The target was small ribosomal subunit protein uS10: MSLASRRKVRIRLYGTNPADLDQVAREIVDLAKKMGVAVRGPIPLPTKRLMVTVRRAPSGQGYHTFDHWELRISKRLIDIEASERVLRRLMTIRVPDTVKIELQLI

The starting binder was an antibody Fv: VH: EVQLVQSGAEVKKPGASVKVSCKASGYTSNIVAIHWVRQAPGQGLEWIGYILPIIDYTTYRRKFQGRVTMTADTSTSTVYMELSSLRSEDTAVYYCARWDNRRGRTLAFAYWGQGTLVTVSS VL: DVQVTQSPSSLSASVGDRVTITCRSSQSLINDDGINDLSWYLHKPGKAPQLLIYEASTRASGVPDRFSGSGSGTDFTLTISSLQPEDFATYYCQQYDETPYTFGQGTKVEIK

Structure prediction before any mutation:
């Protein structure tokens, strides 16, 4: 049984390390190009920015400041033609721990 | 390390159904299909089909189409294979198996469950 | 459907013998990356199959050097350079290039 020729797999990539994210995205796009299948993206989606403010540990001097930490969650969207052949090749992609991947058949 | 643990042996009568489970533990890949393979007594290995849980996609070998159903419970990392309208020819050891995508592009079955003997006898 | 056919169906051999098993595919197994989608398994009764070779020639982790795979396209060979007592088993080739994924009929290696 095969997928309908007009369905797509939507791939959402999330992570705090944009370099890892872009490398996974590049592998997916390169895979699609080698296979001669339609691919759209990677499309950057709005970055989620989380600000965390922590009080600096006392050191006996100058304790009156705060450290600001910004957690950035980068997002990428890729749509690729859905077929059993494509799904099989997507299964070969190694996804680092810093990257969350979600798939949706649309 | 990846382990696939299957449910225990089953004895069934012709016409019944059997549902075999396969629970994955250890490394959990984001894009992992679980395959089912069986071996009848005195026969070779026979591929049945696979399920890709992340998108609930299944494909079955034609001879099993209409009798086999694969499902997944992602909350327990468990997949199921149900075979209905059992015949004596369905007596076999049923294995779940998966690829090891941590080592690049291999799609060969690096991990196998221990096997589940299903016996169909009148 | 892609068919893979093994030869021989069985063979008798002694410890220390060189053993060669062939596998033929009804179509080329070379994928988009120029890699052959062909694997070899060892199977003993009561145990799960064990992956020996993938991509036609790459030895799986923990598999002894005496096992080697060769070939490309439609013709493939598994070689055991010096048969050991634990190597008496049934061997299967398998194509994973396109569904339905298919196994060869098996080659039983028995003690002479």
């Amino acid at each position: 049984m095969s997928l309908a020729s007009r369905r797509k797999v939507r791939i959402r990539l999330y992570g705090t390390n944009p370099a890892d994210l872009d490398q996974v995205a590049r592998e997916i796009v390169d895979l699609a190009k080698k296979m001669g299948v339609a691919v759209r993206g990677p499309i950057p989606l709005p970055t989620k920015r989380l600000m965390v403010t922590v009080r600096r540990a006392p050191s006996g001097q100058g304790y009156h400041t705060f450290d600001h930490w910004e957690l950035r969650i980068s997002k990428r969207l890729i749509d690729i033609e859905a077929s059993e052949r494509v799904l099989r090749r997507l299964m070969t992609i190694r996804v680092p721990d810093t990257v969350k991947i979600e798939l949706q058949l649309i | 390390e990846v382990q696939l643990v299957q449910s225990g042996a089953e004895v069934k009568k012709p016409g019944a159904s059997v549902k075999v489970s396969c629970k994955a533990s250890g490394y959990t890949s984001n894009i992992v299909a679980i395959h089912w393979v069986r071996q009848a007594p005195g026969q070779g290995l026979e591929w049945i089909g696979y399920i890709l849980p992340i998108i609930d996609y299944t494909t079955y070998r034609r001879k099993f189409q209409g009798r086999v159903t694969m499902t997944a419970d992602t909350s327990t990392s468990t997949v199921y294979m149900e075979l209905s309208s059992l015949r004596s020819e369905d007596t076999a050891v049923y294995y779940c198996a998966r690829w090891d995508n941590r080592r690049g592009r291999t799609l060969a079955f690096a991990y196998w469950g221990q096997g589940t003997l299903v016996t169909v006898s009148s | 459907d892609v068919q893979v056919t093994q030869s021989p169906s069985s063979l008798s051999a002694s410890v220390g013998d060189r053993v060669t098993i062939t596998c033929r595919s009804s179509q080329s197994l070379i994928n988009d990356d120029g890699i052959n989608d062909l694997s070899w398994y060892l199977h003993k009764p009561g145990k799960a199959p064990q992956l020996l070779i993938y991509e036609a020639s790459t030895r799986a982790s923990g598999v002894p050097d005496r096992f080697s795979g060769s070939g490309s396209g439609t013709d493939f060979t598994l070689t055991i350079s010096s048969l050991q007592p634990e190597d008496f088993a049934t061997y299967y080739c398998q194509q994973y290039d396109e569904t339905p994924y298919t196994f060869g009929q098996g080659t039983k290696v028995e003690i002479k």

The site centered on a target helix carrying hydrophobic L87 and M91, polar T92, and charged E84, R85, R88 and R89. The heavy-chain loops covered the hydrophobic side and a neighboring strand around L103, while the light-chain loops faced the arginines. Residues are numbered sequentially along each chain, not by an antibody scheme. All structures and binding effects here were predicted by computer, and none was measured in a lab.

Heavy-chain Y57A ranked worse than the starting design, which served as the parent until a mutant outranked it. The tyrosine had rested against target L3 and L87 from CDR-H2. Alanine probably left too little surface to cover them, though the mutant could not be placed reliably on the target.

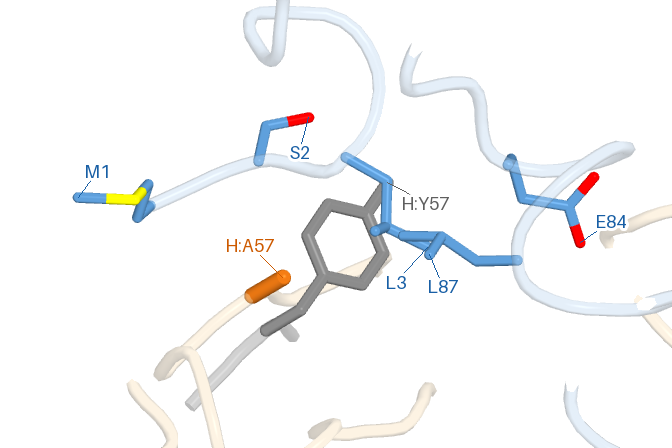
Heavy-chain Y57A, with the old side chain in gray, the new one in orange, and target residues including L3, E84 and L87 in blue. Dashes in these pictures mark polar contacts in a single prediction; some don't hold up in repeat predictions, and the text doesn't count them.

Heavy-chain I55V/Y57E was predicted to weaken binding severely. In the parent, I55 lay against target L87, L103 and Q104. Shortening it while replacing the nearby ring with a charge plausibly spoiled a hydrophobic patch, but the mutant's pose was too uncertain to confirm this.

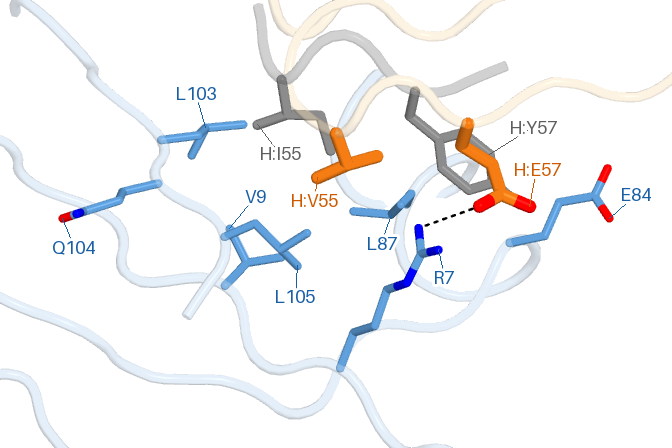
Heavy-chain I55V/Y57E near target E84, L87, L103 and Q104.

Light-chain E98A left the ranking about the same and was not kept. Both glutamate and alanine only grazed target R88, so this CDR-L3 charge seemed to contribute little in this parent. Elsewhere, heavy-chain I31 lost its contact with target M91.

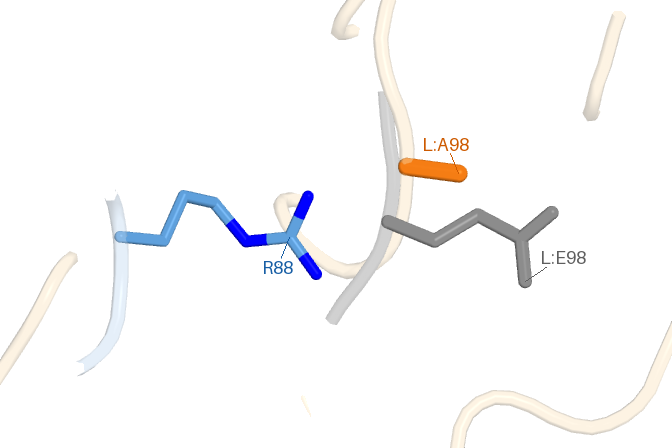
Light-chain E98A beside target R88.

Heavy-chain W99R/G104S ranked better and became the parent. The CDR-H3 tryptophan had packed against target M91, whereas arginine hydrogen-bonded to the backbone of M91, T92 and I93 and leaned on T92. Carbonyls at the end of a helix often lack partners, which may explain why a long, positive donor suited this spot. S104 only brushed target R94, though its share of the gain was not isolated. Heavy-chain R102 also gained a salt bridge to target D97.

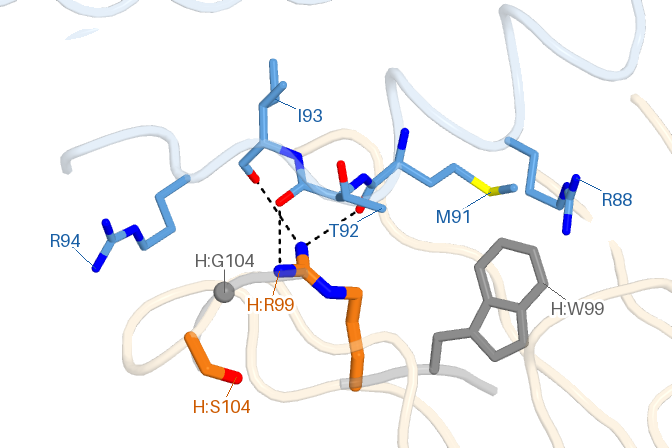
Heavy-chain W99R/G104S with target M91, T92, I93 and R94.

Against this new parent, heavy-chain N30I/R105Q ranked worse. Position 30 hardly reached the target with either side chain. R105, however, had formed a salt bridge with target E27, which glutamine replaced with a hydrogen bond while also contacting T92. Losing the charge pair seemed the likelier cost.

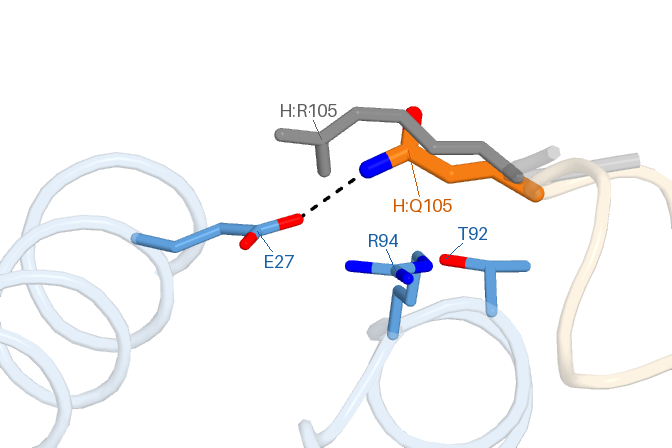
Heavy-chain R105Q with target E27, T92 and R94.

Heavy-chain I54W made little difference to predicted binding, and the parent stayed. Isoleucine had sat against target L103, while the larger tryptophan only skimmed E102 and L103. The extra bulk apparently found no pocket to fill along the strand.

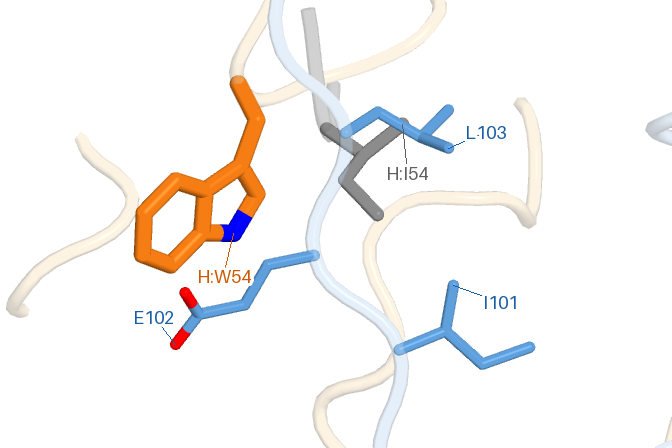
Heavy-chain I54W alongside target I101, E102 and L103.

Heavy-chain S104E/L107T was predicted to weaken binding. Leucine had packed against target M91 and T92, but the smaller, more polar threonine made only glancing contact with R88 and T92. E104 found no lasting partner. A few contacts appeared elsewhere, yet the result suggested that the lost packing at 107 mattered more, with the new charge at 104 a possible added cost.

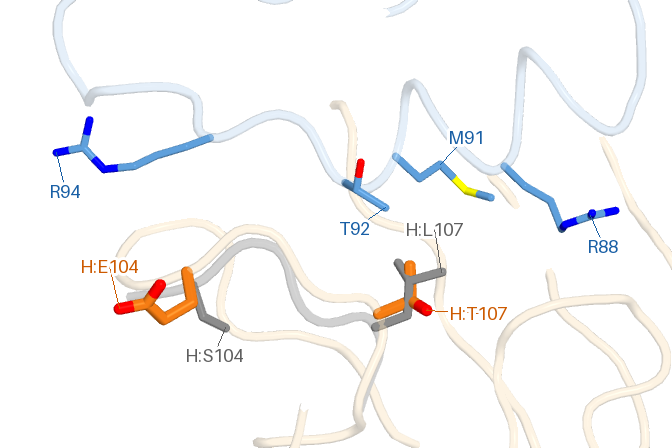
Heavy-chain S104E/L107T near target R88, M91, T92 and R94.

Heavy-chain N101R/R105P also ranked worse. N101 had lightly touched target I93, R94 and V95, and arginine held no stable contact in its place. Proline at 105 lay against target T92 and gave up the salt bridge to E27. It may also have restricted the shape of the loop.

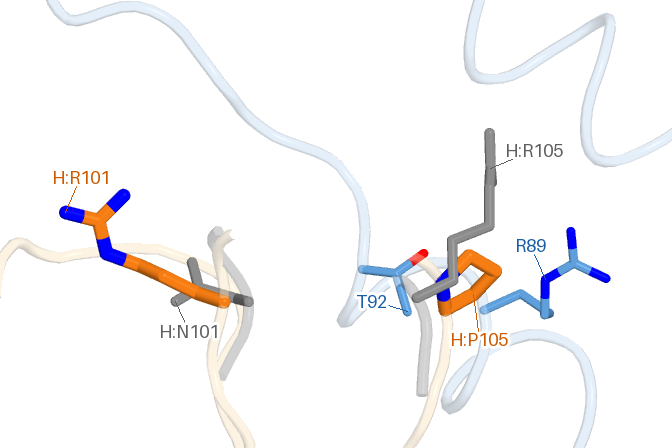
Heavy-chain N101R/R105P near target R89 and T92, with the old binder overlaid on the new pose.

Combining heavy-chain N30F with light-chain T99E weakened predicted binding. T99 had only grazed target E84, and glutamate there gained packing and a salt bridge with R88. F30 lost the asparagine's faint contacts with target V95 and I101. These changes did not readily explain the drop, a reminder that a new salt bridge does not guarantee a better rank.

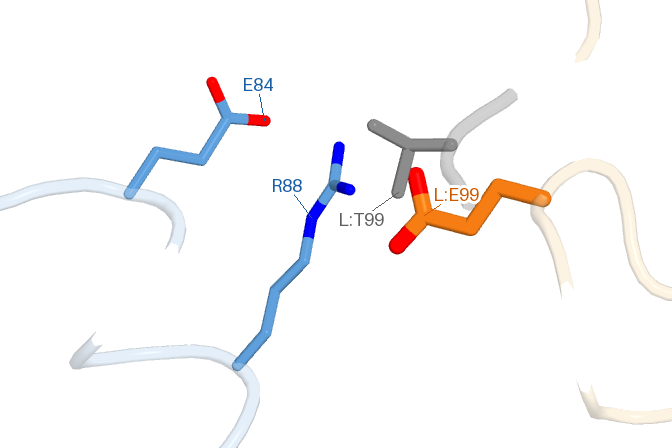
Light-chain T99E with target E84 and R88.

Heavy-chain S104T with light-chain D32E was predicted to strengthen binding, and both mutations were carried forward. Threonine brushed target R94 just as serine had. In CDR-L1, D32 had bridged to target R85 and R89, while the longer E32 paired only with R85 in this model. Elsewhere, heavy-chain Y50 took over from Y57 in hydrogen-bonding to target E84, heavy-chain L107 gained packing against target R88, and heavy-chain R102 lost its salt bridge. This mixed picture left the source of the gain unclear.

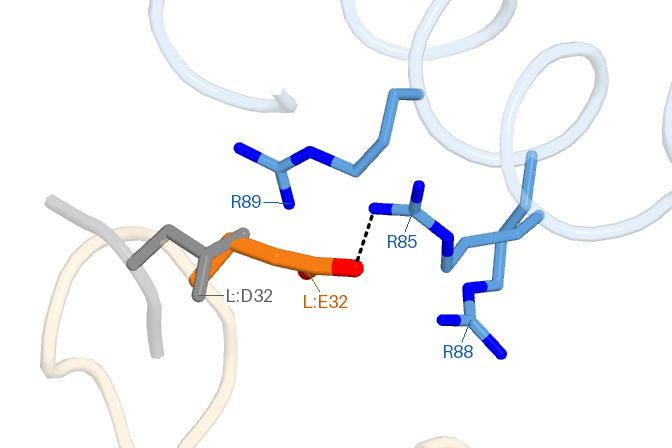
Light-chain D32E facing target R85, R88 and R89.

Light-chain Y101F ranked far better and became the next parent. Tyrosine had scarcely touched target R88, whereas phenylalanine packed against it. Removing the hydroxyl probably let the ring settle against the arginine, whose long side chain offers a packing surface as well as a charge. The surrounding contacts shifted too: light-chain E32 gained packing against target K34, and light-chain D97 gained a salt bridge and a backbone hydrogen bond with target R85. Here the credit belonged to a single mutation.

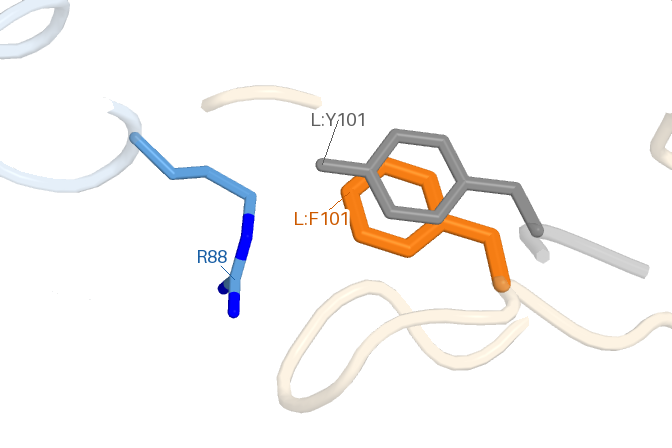
Light-chain Y101F beside target R88.

Heavy-chain A33W/R99H ranked worse than that parent. Alanine had contacted only target M91, and tryptophan extended this to L87 and R88. Histidine, though, barely reached M91 and lost the arginine's hydrogen bond to its backbone. Either the added packing could not repay that loss, or the bulky ring carried a cost of its own.

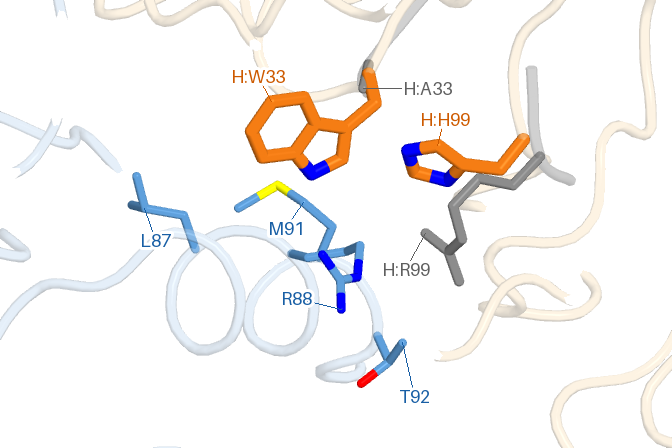
Heavy-chain A33W/R99H with target L87, R88, M91 and T92.

Predicted binding was essentially unchanged by heavy-chain Y27K with light-chain D97E, and neither was kept. Position 27 had no persistent target contact before or after. At light-chain 97, glutamate retained the backbone hydrogen bond to target R88 but lost both links to R85, suggesting that those links were dispensable here.

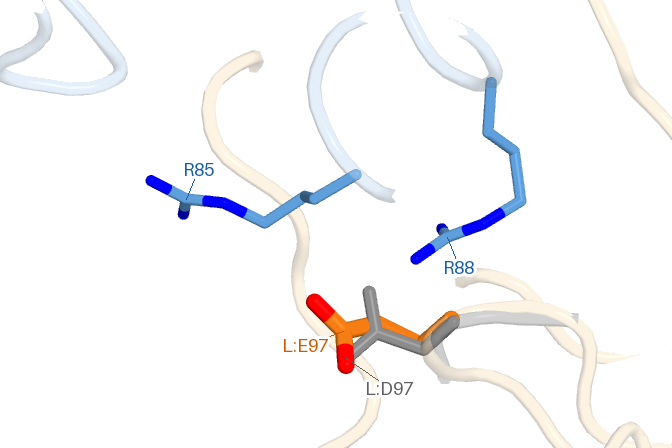
Light-chain D97E with target R85 and R88.

Heavy-chain R102K likewise ranked level with the parent, which was retained. Arginine had been only loosely near target R94 and D97, and lysine stayed just within reach of R94. A swap that preserved the charge at the rim presumably had little to disturb.

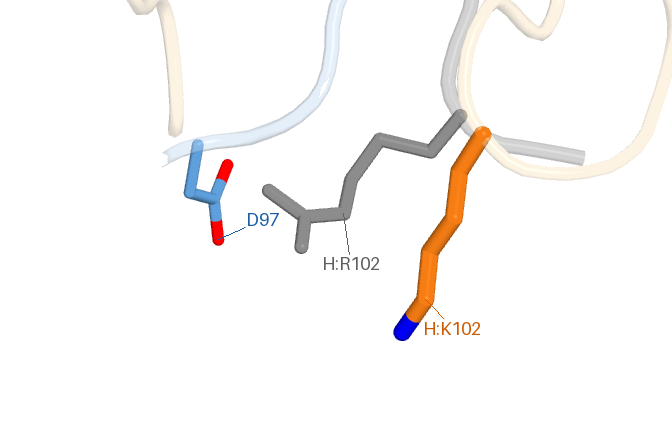
Heavy-chain R102K near target D97.

Heavy-chain R99F with light-chain E32W ranked far worse. Phenylalanine packed against target M91 but could not donate a hydrogen bond to its backbone. W32 spread over target L31, K34, M35 and R89, giving up the glutamate's salt bridges to R85 and R89. The nearby light-chain aspartates also changed partners, with D33 releasing target R89 as D37 and D97 took it up. Both mutations traded polar interactions for aromatic packing, a likely cause of the drop, though their shares could not be separated.

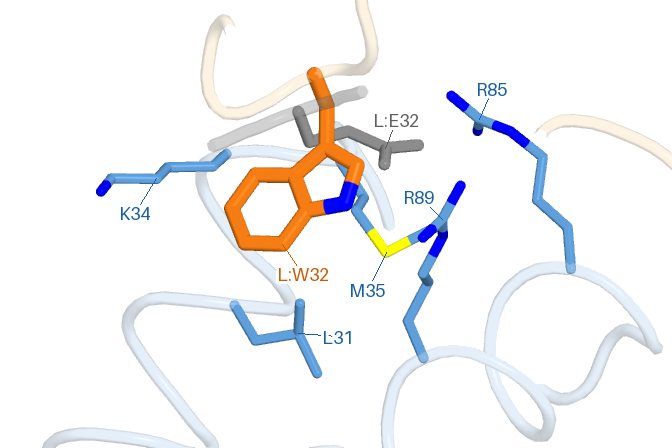
Light-chain E32W among target L31, K34, M35, R85 and R89.

Weaker binding was predicted for heavy-chain R105Q/L107Y. Tyrosine preserved the leucine's packing against target R88 and T92. Glutamine lost the arginine's salt bridge to target E27 and most of its contact with R94. That again pointed to position 105, even though the parent's arginine sat close to the like charge of R94.

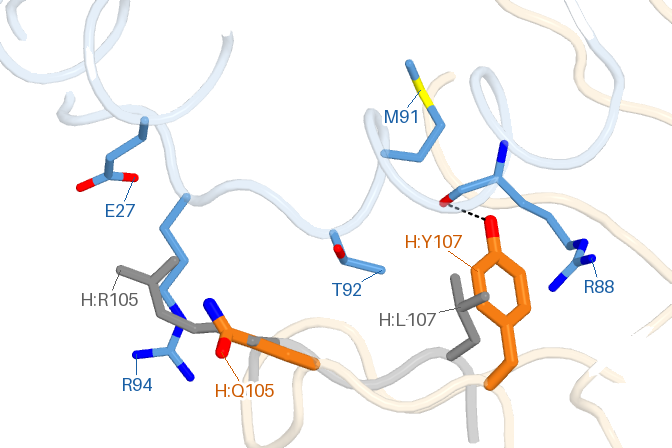
Heavy-chain R105Q/L107Y with target E27, R88, T92 and R94.

The mutant pairing heavy-chain R105H with light-chain E32Y ranked worse. Histidine stayed against target R94 and hydrogen-bonded to the T92 backbone, but no longer paired with E27. Y32 behaved much as tryptophan had, covering target L31, K34, M35 and R89 without the salt bridges to R85 and R89. The new contacts apparently did not make up for the missing charge pairs.

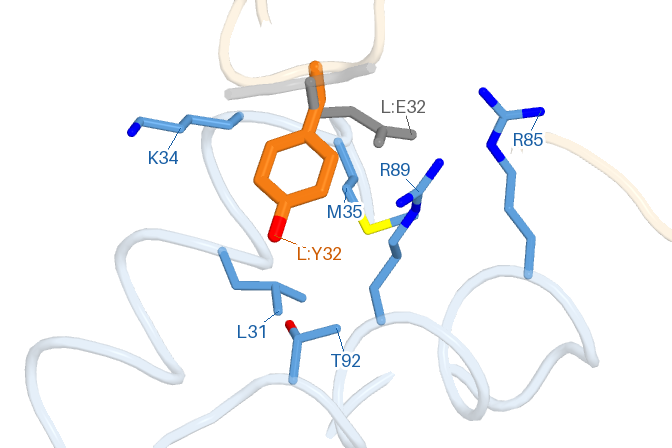
Light-chain E32Y among target L31, K34, M35, R85 and R89.

Heavy-chain L107D with light-chain E32D was predicted to weaken binding sharply. D107 formed a salt bridge with target R88 in place of the leucine's packing against R88 and T92. The shorter D32 kept target R89 but lost R85, K34 and M35. Since aspartate at 32 had been tolerated in earlier parents, much of the cost may have come from putting a charge at a packing position, although no single mutant tested this.

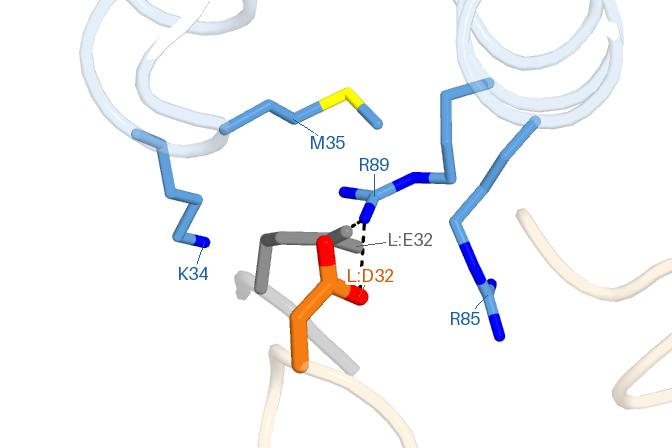
Light-chain E32D with target K34, M35, R85 and R89.

The best design overall carried heavy-chain W99R/G104T and light-chain D32E/Y101F, and it ranked far better than the start, with a confidently predicted interface: VH: EVQLVQSGAEVKKPGASVKVSCKASGYTSNIVAIHWVRQAPGQGLEWIGYILPIIDYTTYRRKFQGRVTMTADTSTSTVYMELSSLRSEDTAVYYCARRDNRRTRTLAFAYWGQGTLVTVSS VL: DVQVTQSPSSLSASVGDRVTITCRSSQSLINEDGINDLSWYLHKPGKAPQLLIYEASTRASGVPDRFSGSGSGTDFTLTISSLQPEDFATYYCQQYDETPFTFGQGTKVEIK

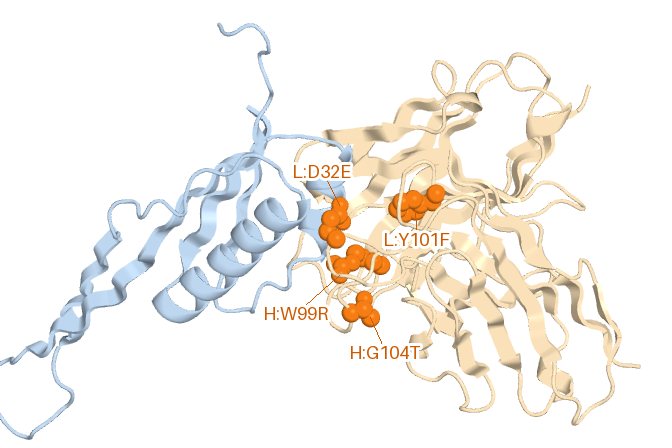
The final complex, with the target in pale blue, the binder in pale orange, and side chains that differ from the start as orange spheres.

Against this target, the predictions favored hydrophobic packing flanked by matched charges. The packing came from heavy-chain I55 and Y57 around target L87, a leucine at heavy-chain 107 against target R88 and T92, and, most clearly, phenylalanine rather than tyrosine at light-chain 101 against target R88. The polar preferences rested on paired mutations and were less certain: arginine at heavy-chain 99 to reach the target M91 backbone, arginine at heavy-chain 105 to pair with target E27, and glutamate at light-chain 32 to face target R85 and R89.

Heavy-chain 27, 54 and 102 and light-chain 97 and 98 tolerated the substitutions tried. The predictions disfavored mutants that shrank the packing residues at heavy-chain 55, 57 and 107 or gave 57 or 107 a charge, as well as those that exchanged the key charged side chains for neutral or aromatic ones, even when the replacement touched more of the target.